Designing a minibinder against a protein-glutamate O-methyltransferase

A binder at this site on the protein-glutamate O-methyltransferase from Gammaproteobacteria faces a mixed chemical problem. An exposed strand offers backbone hydrogen bonds, nonpolar side chains lie alongside it, and both acidic and basic residues surround them. The binder has to cover the nonpolar surface without leaving polar groups deprived of both water and a partner. All structures and binding outcomes here are computed predictions, and none comes from an experiment.

Target sequence: MQTTQNWSLQQLPEMDAHQFQQWQTLLEARTGVCVSDQRKTFLQTSVGTRMRELKIADYQTYYEHVTQGAAGAVEWSALIERLTVRETSFMRHRPSFDAIGQHLDRLLVGRAADRPLQLWSVGCASGEEAYSMAIVSEQSIAAAGGHASGYGIWATDISLKALEQGRTAVYPGNRLGGLDERERREWLQTLPNDRYEIAYALRDRVCFSRLNILELAQAPIRDLDIIFCQNLLIYFRRWRRRDLLNLLATRLAPGGMLIIGLGEIMDWNNPLLERLPDDQVQAYVRRESTGLLE

Starting sequence of the 85-residue binder: MKKFTFTGPFASSFIALLRFVRIYFRESLGEDNIIIEKIKSYKQLSSDKWELELRIDGIDFLFIITRDGNRYTMEVEELSDSKRR

Predicted starting complex, target first:
């Protein structure tokens, strides 16, 4: 009996330089994400996993499948979920959330009752960041004695699977290490098997949207009080990081704050913004139109 | 086109309009939290009237939101290909 039938264990050959470049180019053109040559194995594994699930043994055949027709668009969505997986946690960088809270406290002083705080979590992944922003907003509003229109958080990501996790709002305990005991007691409901559900009051304030950052210029978002963009820029070429940040700067209200990850961009400044002096964060505030001389 | 009315402090921002969409889904369909899979269009038709075309849970919807003081009226239509504009 021939024992060489091993179809389920067949390894694909390594992508050659042309195949790898095809996929790099496609991914960057559709998402802006740049996969460096050092991450070739990651790209190859992700593509290969989808090929095995579809029983396609040839890279060019799969590439043509992904790039053609409505079935290709469906497969592209499945592939992109593997290529854009990002791990995150609640209060991932506590100094940044402290800075947000301090800034929201200032914005709430004398704030008109019909002007909600408007926050944006750019690249929110599975939602922990957005809910962390909601916790800070609740703390600031409570400290101010309330605010009639409250706040809203727009939470955007390219990964629909991540957004579905955020909509479900149930997390394993290892995602919660950044929350202190009071925050956990106030905002979490304990579930079986070391899982926790986010309080309805927070879920009610977060709106999840799928967004490809290449299409951001067409998004109608304006007058943001907080734009949070961390752990995202590192996936883009340096020129695209600058372009994205320049665009985000135009979406702030006067006095609004953009906060990014420490060291994710160097040598970037924008004439609309003033960098805060706190070395623990990389945050910028949009200047007020006060009539100051240049 | 289904009509839904609610009252509250006015908030004219894009995020506030998305929250109104979520209130519609919660109150009319029992869905507490939705994902906007695509923002197909957003138009401010007047100082008190907006139009949103959104894909939510695989379905395209047209929302027309009108403000009169503290009252908001949302008209909602589930779209088919023959009704898209």
């Amino acid at each position: 009996m021939q024992t060489t039938q091993n179809w389920s264990l067949q390894q694909l050959p390594e992508m050659d330089a042309h195949q790898f470049q095809q996929w790099q180019t496609l991914l960057e053109a559709r998402t802006g994400v740049c996969v460096s040559d050092q991450r070739k194995t990651f790209l190859q594994t992700s593509v290969g996993t989808r090929m095995r699930e579809l029983k396609i043994a040839d890279y060019q055949t799969y590439y043509e499948h992904v790039t053609q027709g409505a079935a290709g668009a469906v497969e592209w969505s499945a592939l992109i979920e593997r290529l854009t997986v990002r791990e995150t946690s609640f209060m991932r960088h506590r100094p940044s959330f402290d800075a947000i809270g301090q800034h929201l406290d200032r914005l709430l002083v004398g704030r008109a009752a019909d002007r909600p705080l408007q926050l944006w979590s750019v690249g929110c992944a599975s939602g922990e960041e957005a809910y962390s922003m909601a916790i800070v907003s609740e703390q600031s509003i409570a400290a101010a004695g309330g605010h009639a229109s409250g706040y809203g958080i727009w939470a955007t990501d390219i990964s629909l699977k991540a957004l579905e996790q955020g909509r479900t709002a149930v997390y394993p305990g290892n995602r919660l290490g950044g929350l202190d005991e009071r925050e956990r007691r106030e905002w979490l409901q304990t579930l079986p098997n070391d899982r926790y559900e986010i309080a309805y009051a927070l879920r009610d304030r977060v709106c999840f949207s799928r967004l490809n950052i290449l299409e951001l210029a067409q998004a109608p978002i304006r007058d943001l009080d907080i734009i949070f963009c961390q752990n995202l820029l590192i996936y883009f070429r340096r020129w695209r990081r600058r372009d994205l940040l320049n665009l985000l700067a135009t979406r702030l209200a006067p006095g609004g704050m953009l906060i990014i990850g420490l060291g994710e961009i160097m040598d970037w400044n924008n004439p609309l913004l003033e960098r805060l002096p706190d070395d623990q964060v990389q945050a910028y505030v949009r200047r007020e139109s006060t009539g100051l001389l240049e | 086109m289904k009509k839904f009315t609610f009252t509250g402090p006015f908030a004219s921002s894009f995020i506030a309009l998305l929250r109104f969409v979520r209130i519609y889904f919660r109150e009319s369909l029992g869905e507490d939290n939705i994902i906007i899979e695509k923002i197909k269009s957003y138009k401010q038709l007047s100082s008190d009237k907006w139009e949103l075309e959104l894909r939510i849970d695989g379905i395209d919807f047209l929302f027309i939101i009108t403000r009169d003081g503290n009252r908001y009226t949302m008209e909602v239509e589930e779209l088919s290909d023959s009704k898209r504009r």

At the start, the binder's first helix lays F14, I15 and L18 on a patch around target W154, while its R19, R22 and R26 reach target D204. The binder's second strand pairs with the target backbone through I36. Each mutant is compared with the parent sequence, meaning the best design so far, and every change is made in the binder.

1. N33->Q + I35->F is predicted to be severely damaging. In the parent sequence, loop residue I35 rests against target L160, L163, E164, R167 and F208, but phenylalanine keeps only the leucines. Q33 loses the hydrogen bond that asparagine makes to the backbone of target R167, and neighbouring I36 loses its backbone bond to target F208. The larger ring may disturb the strand pairing, although either change could be responsible.

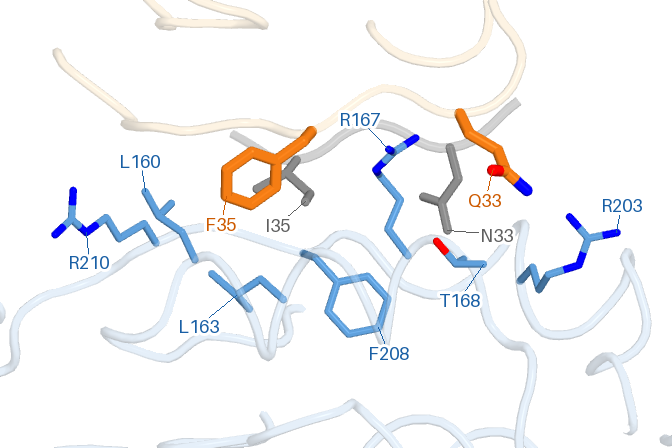
N33->Q + I35->F, with old side chains in gray, new ones in orange, and target residues including L160, L163, R167 and F208 in blue. Dashes in these pictures mark polar contacts in a single prediction; only those that persist from model to model count as bonds in the text.

2. L18->K + N33->R underperforms by a wide margin in silico. On the helix, K18 still touches target C207 and adds a hydrogen bond to target S209. R33 gains a salt bridge to target E197 but sits near the positive target R203. New polar contacts need not pay for themselves: repulsion, or the cost of stripping water from a lysine in a leucine's place, may outweigh them.

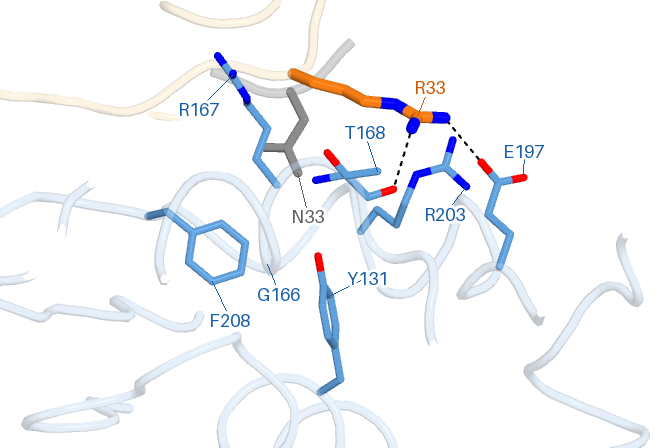
N33->R among target R167, T168, E197 and R203.

3. For F10->K + S13->L + I35->W, the predicted effect is strongly negative. All are loop positions. K10 makes fuller contact with target D114, but L13 cannot reproduce serine's hydrogen bond to target Q118, and W35 loses contact with target F208. On the helix, R22 and R26 give up hydrogen bonds to target R203 and Y200, respectively. Bulk at 35 is again a suspect, though not the only one.

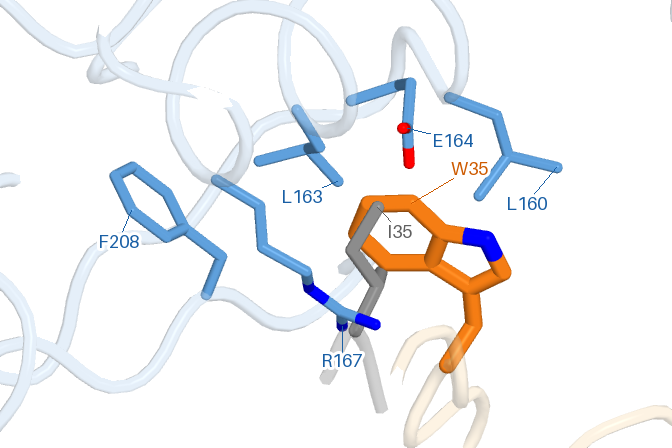
I35->W beside target L160, L163, E164, R167 and F208.

4. F14->M + L18->K is predicted to be very damaging. F14 lies against target W154, P220 and I221, whereas methionine misses I221. K18 again hydrogen bonds to target S209 and now also presses against target W154. Both mutants carrying this lysine fare badly, which suggests that charge is unwelcome on the nonpolar face of the helix, though neither tests it alone.

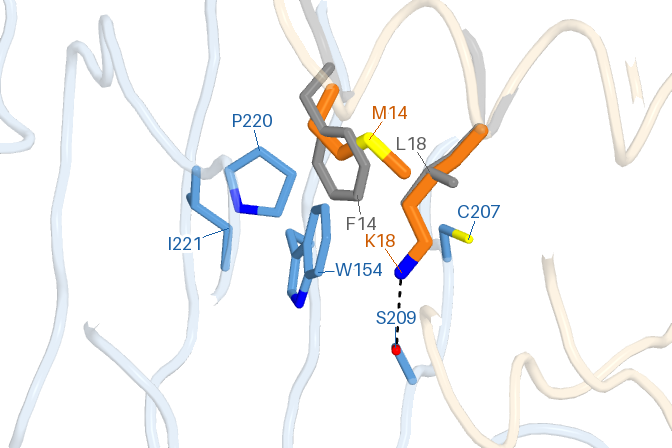
F14->M + L18->K with target W154, C207, S209, P220 and I221.

5. I36->V + Q44->E outperforms the parent sequence in silico. Both positions are on the second strand. Valine, beta-branched like isoleucine and well suited to strands, preserves the backbone hydrogen bonds to target F208 and R210 and the contact with target S209. Where Q44 has no lasting partner, E44 forms a salt bridge with target R222. The benefit cannot be assigned to either change alone, and both pass into the new parent sequence.

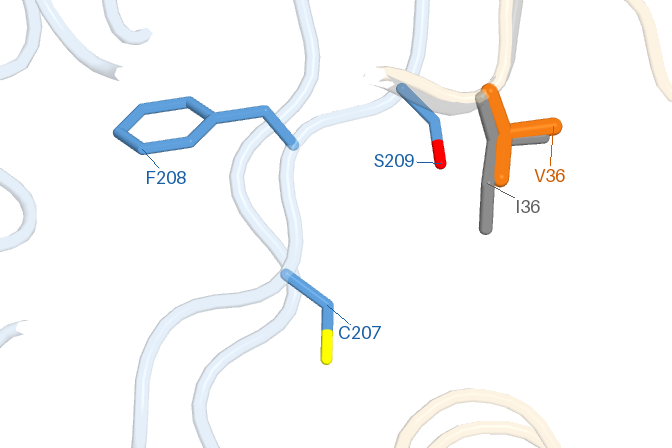
I36->V next to target C207, F208 and S209.

6. The predicted effect of F10->R + I35->W is sharply negative. R10 forms a salt bridge with target D114, which phenylalanine only grazes. However, W35 loses target L160, and V36 comes away from target S209. Every aromatic replacement at 35 has accompanied a large setback, consistent with limited room there. Both tryptophan mutants also put a positive charge at 10, so that explanation remains open too.

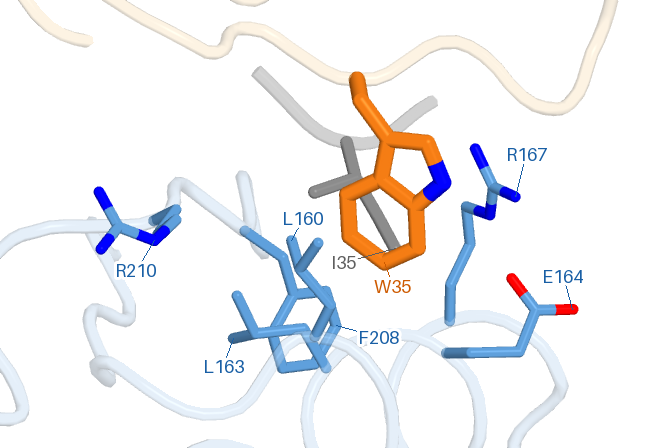
I35->W with target L160, L163, E164, R167, F208 and R210.

7. F10->E + R22->Y + Y42->I underperforms in silico. In the parent sequence, R22 donates hydrogen bonds to the backbone of target R203, D204 and V206. Tyrosine trades these for contact with target C207 and a bond to the backbone of target F208. E10 finds no stable partner, while I42 keeps the strand's contact with target P220. A plausible cost is that a hydroxyl cannot span several carbonyls as arginine's guanidinium group does.

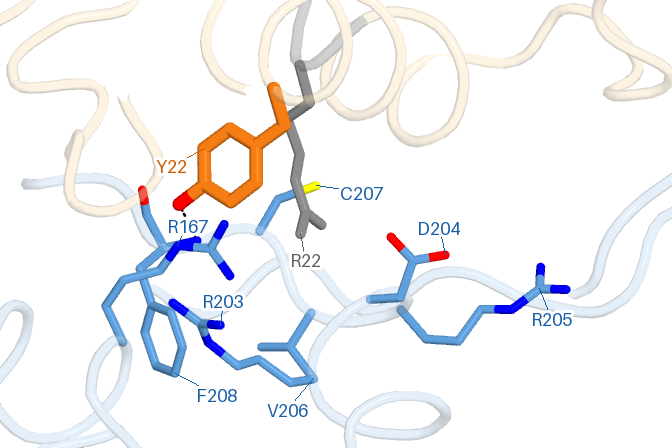
R22->Y along the target segment from R203 to F208.

8. E37->D + E44->H is predicted to be tolerated, with no real gain, so the parent sequence stays. Either acid at strand position 37 merely brushes target L160 and R210. More informative is that H44 gives up the salt bridge to target R222 without an evident penalty. That bridge therefore seems dispensable, as ion pairs competing with water often are.

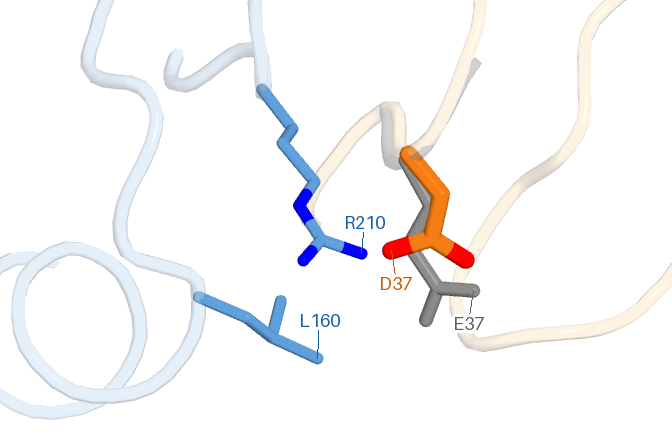
E37->D near target L160 and R210.

9. S13->D + R22->P is predicted to be damaging. Aspartate retains the hydrogen bond to target Q118, but proline loses all of R22's contacts with target R203, D204 and V206. Proline also lacks the amide hydrogen that a helix normally uses. Position 22 is thus the likelier cause, although the added charge at 13 may contribute.

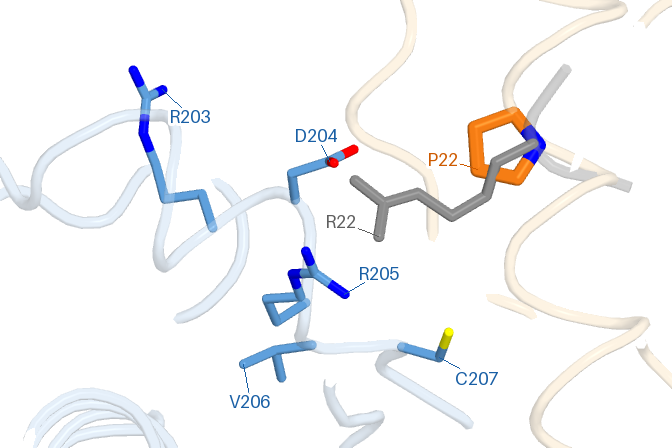
R22->P opposite target R203, D204, R205, V206 and C207.

10. With P9->Q + S13->T, the predicted effect is neutral. Threonine keeps a hydroxyl and the hydrogen bond to target Q118, and fits more closely against that residue. In the same loop, Q9 reaches target A148 and S149, where proline has no persistent contact. Extra contact does not automatically improve predicted binding, and neither change is kept.

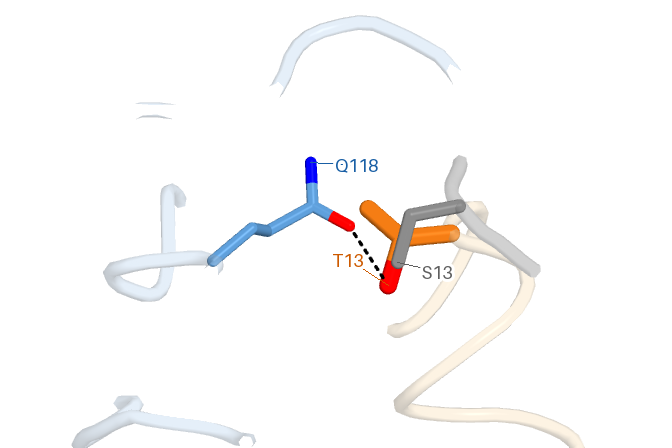
S13->T beside target Q118.

11. P9->I + S13->F + I15->L has a negative predicted effect. I9 gains contact with target D114, but F13 loses the hydrogen bond to target Q118. L15 still meets target Q118, G152 and W154, yet no longer reaches target I221. Leucine and isoleucine are isomers, so the position of the branch may matter here, as may the missing polar group at 13.

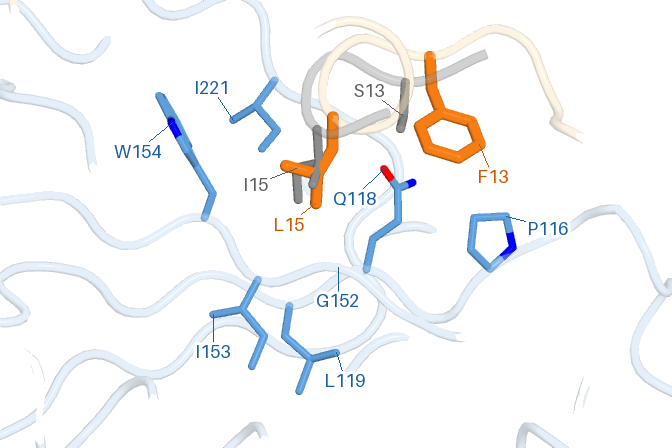
S13->F + I15->L with target Q118, G152, W154 and I221.

12. R26->K + I35->L performs about as well as the parent sequence in silico and is not carried forward. K26 hydrogen bonds to target Y200, which R26 now only skims. L35 keeps target L163, R167 and F208, exchanging target L160 and E164 for S209. This suggests that position 35 can accept another aliphatic side chain even when its contacts shift.

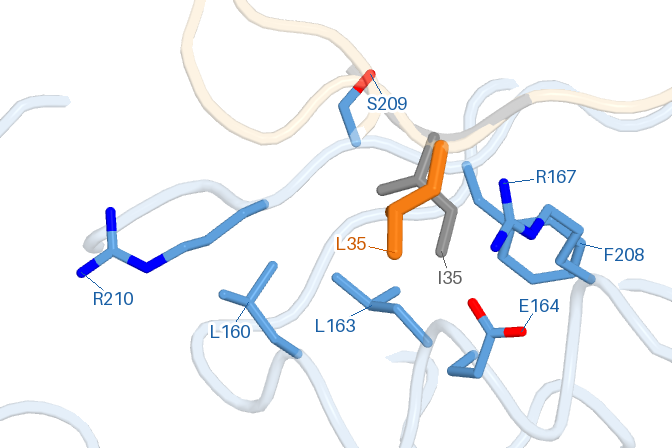
I35->L among target L160, L163, E164, R167, F208 and S209.

13. F14->M + I15->L underperforms in silico, although both changes conserve nonpolar character. This time M14 retains target W154, P220 and I221. L15 touches target I153 but again loses I221, and R19 again slips away from target R205. The recurring pattern suggests that this patch is sensitive to shape as well as hydrophobicity, though the loss of the aromatic ring at 14 may share the blame.

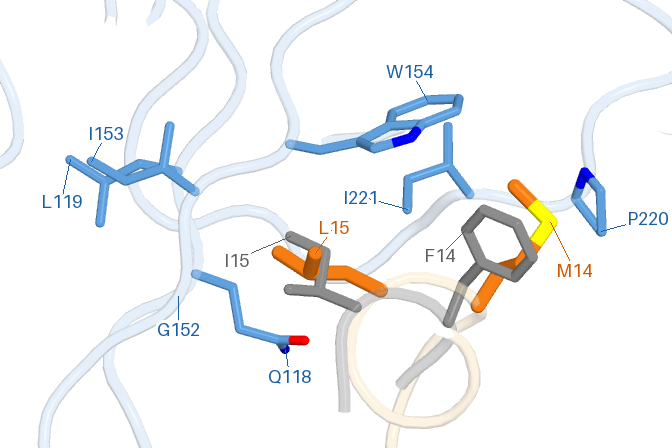
F14->M + I15->L against target Q118, I153, W154, P220 and I221.

14. F10->Y + A11->R + I35->V is predicted to be advantageous. Loop residue A11 has no regular partner, whereas R11 lies against target D114 and forms a salt bridge with it, despite the nearby positive target R115. Y10, like phenylalanine, hardly meets target D114. The smaller V35 keeps target L163, E164 and R167 while releasing L160 and F208, and R22 gains a salt bridge to target D204. The ion pairs are an attractive explanation, but no change is isolated. All three enter the parent sequence.

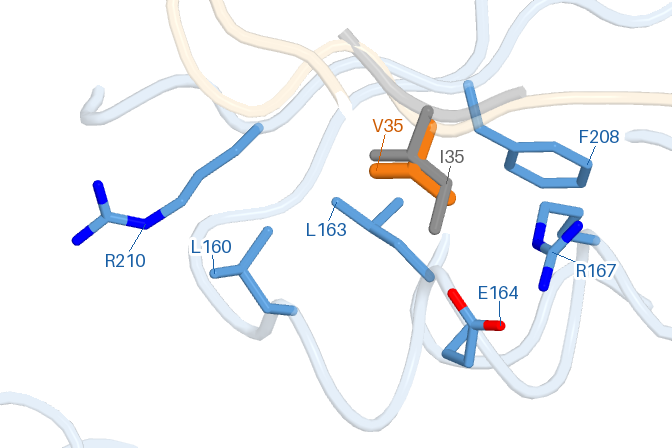
I35->V with target L160, L163, E164, R167 and F208.

15. For S13->H + R19->D + R26->K, the predicted effect is heavily negative. On the helix, R19 forms a salt bridge and a backbone hydrogen bond with target D204, while lying close to the positive target R205. D19 pairs with that arginine instead, and R22 loses its bonds to the backbone of target R203 and V206. H13 still bonds to target Q118, and K26 bonds to target Y200. Reversing the charge may relieve a repulsion at the expense of a more valuable network.

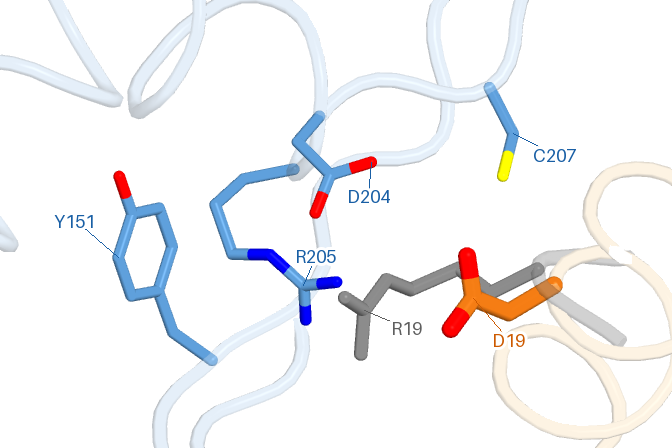
R19->D near target Y151, D204, R205 and C207.

16. S13->H + R26->W + E31->W greatly underperforms in silico. Neither tryptophan, on the helix at 26 or in the loop at 31, settles against the target, and the residues they replace make little or no contact. H13 keeps the bond to target Q118 and adds contact with target P116. These local contacts do not explain the size of the setback. R22 again loses its bonds to target R203 and V206, and since H13 is shared with mutant 15, D19 cannot take sole blame there.

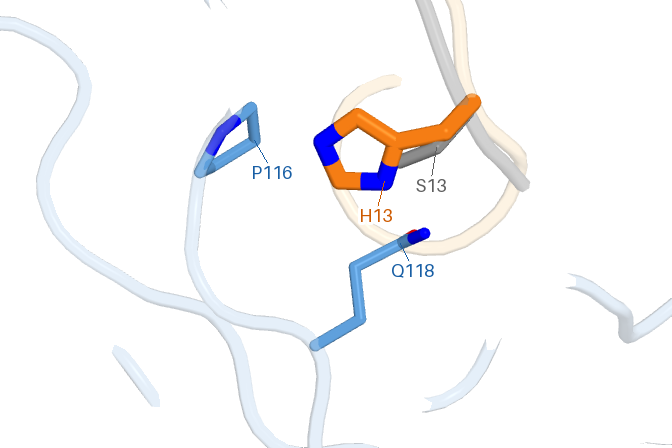
S13->H beside target P116 and Q118.

The best design overall is mutant 14, which carries F10->Y + A11->R + I35->V + I36->V + Q44->E relative to the start. It outperforms the starting design in silico, and its interface is predicted with confidence.

Final sequence: MKKFTFTGPYRSSFIALLRFVRIYFRESLGEDNIVVEKIKSYKELSSDKWELELRIDGIDFLFIITRDGNRYTMEVEELSDSKRR

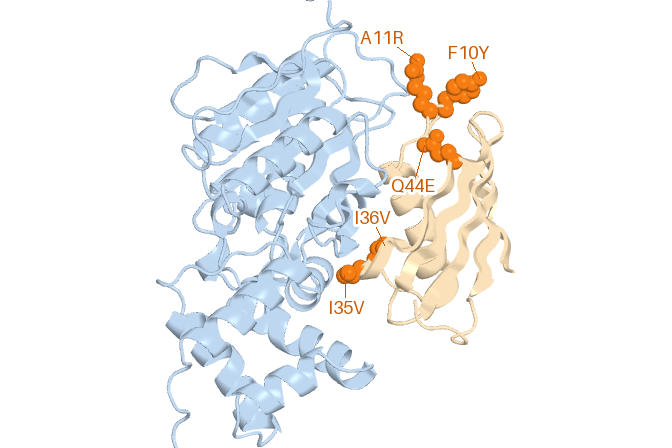
The whole final complex, with the target in pale blue, the binder in pale orange and the side chains that differ from the start as orange spheres.

For this target, the predictions favor a nonpolar helix face with phenylalanine at 14, isoleucine at 15 and leucine at 18, covering target W154, C207, P220 and I221. Beside it, they favor a strand with a beta-branched residue at 36, paired to the backbone of target F208 and R210, with binder I39 and Y42 resting on target W154 and P220. Position 35 suits a modest aliphatic side chain such as valine, isoleucine or leucine.

Around this core, the predictions favor arginines at 19 and 22 to engage target D204 and the neighbouring backbone, and a small hydroxyl residue at 13 for target Q118. The best design also pairs R11 with target D114 and E44 with target R222, though the latter appears optional. The predictions argue against aromatic bulk at 35, lysine at 18, large residues at 13, methionine at 14, leucine at 15, and replacing R19 or R22. Because every mutant combines changes, each of these preferences is an inference, firmest where the same pattern recurs.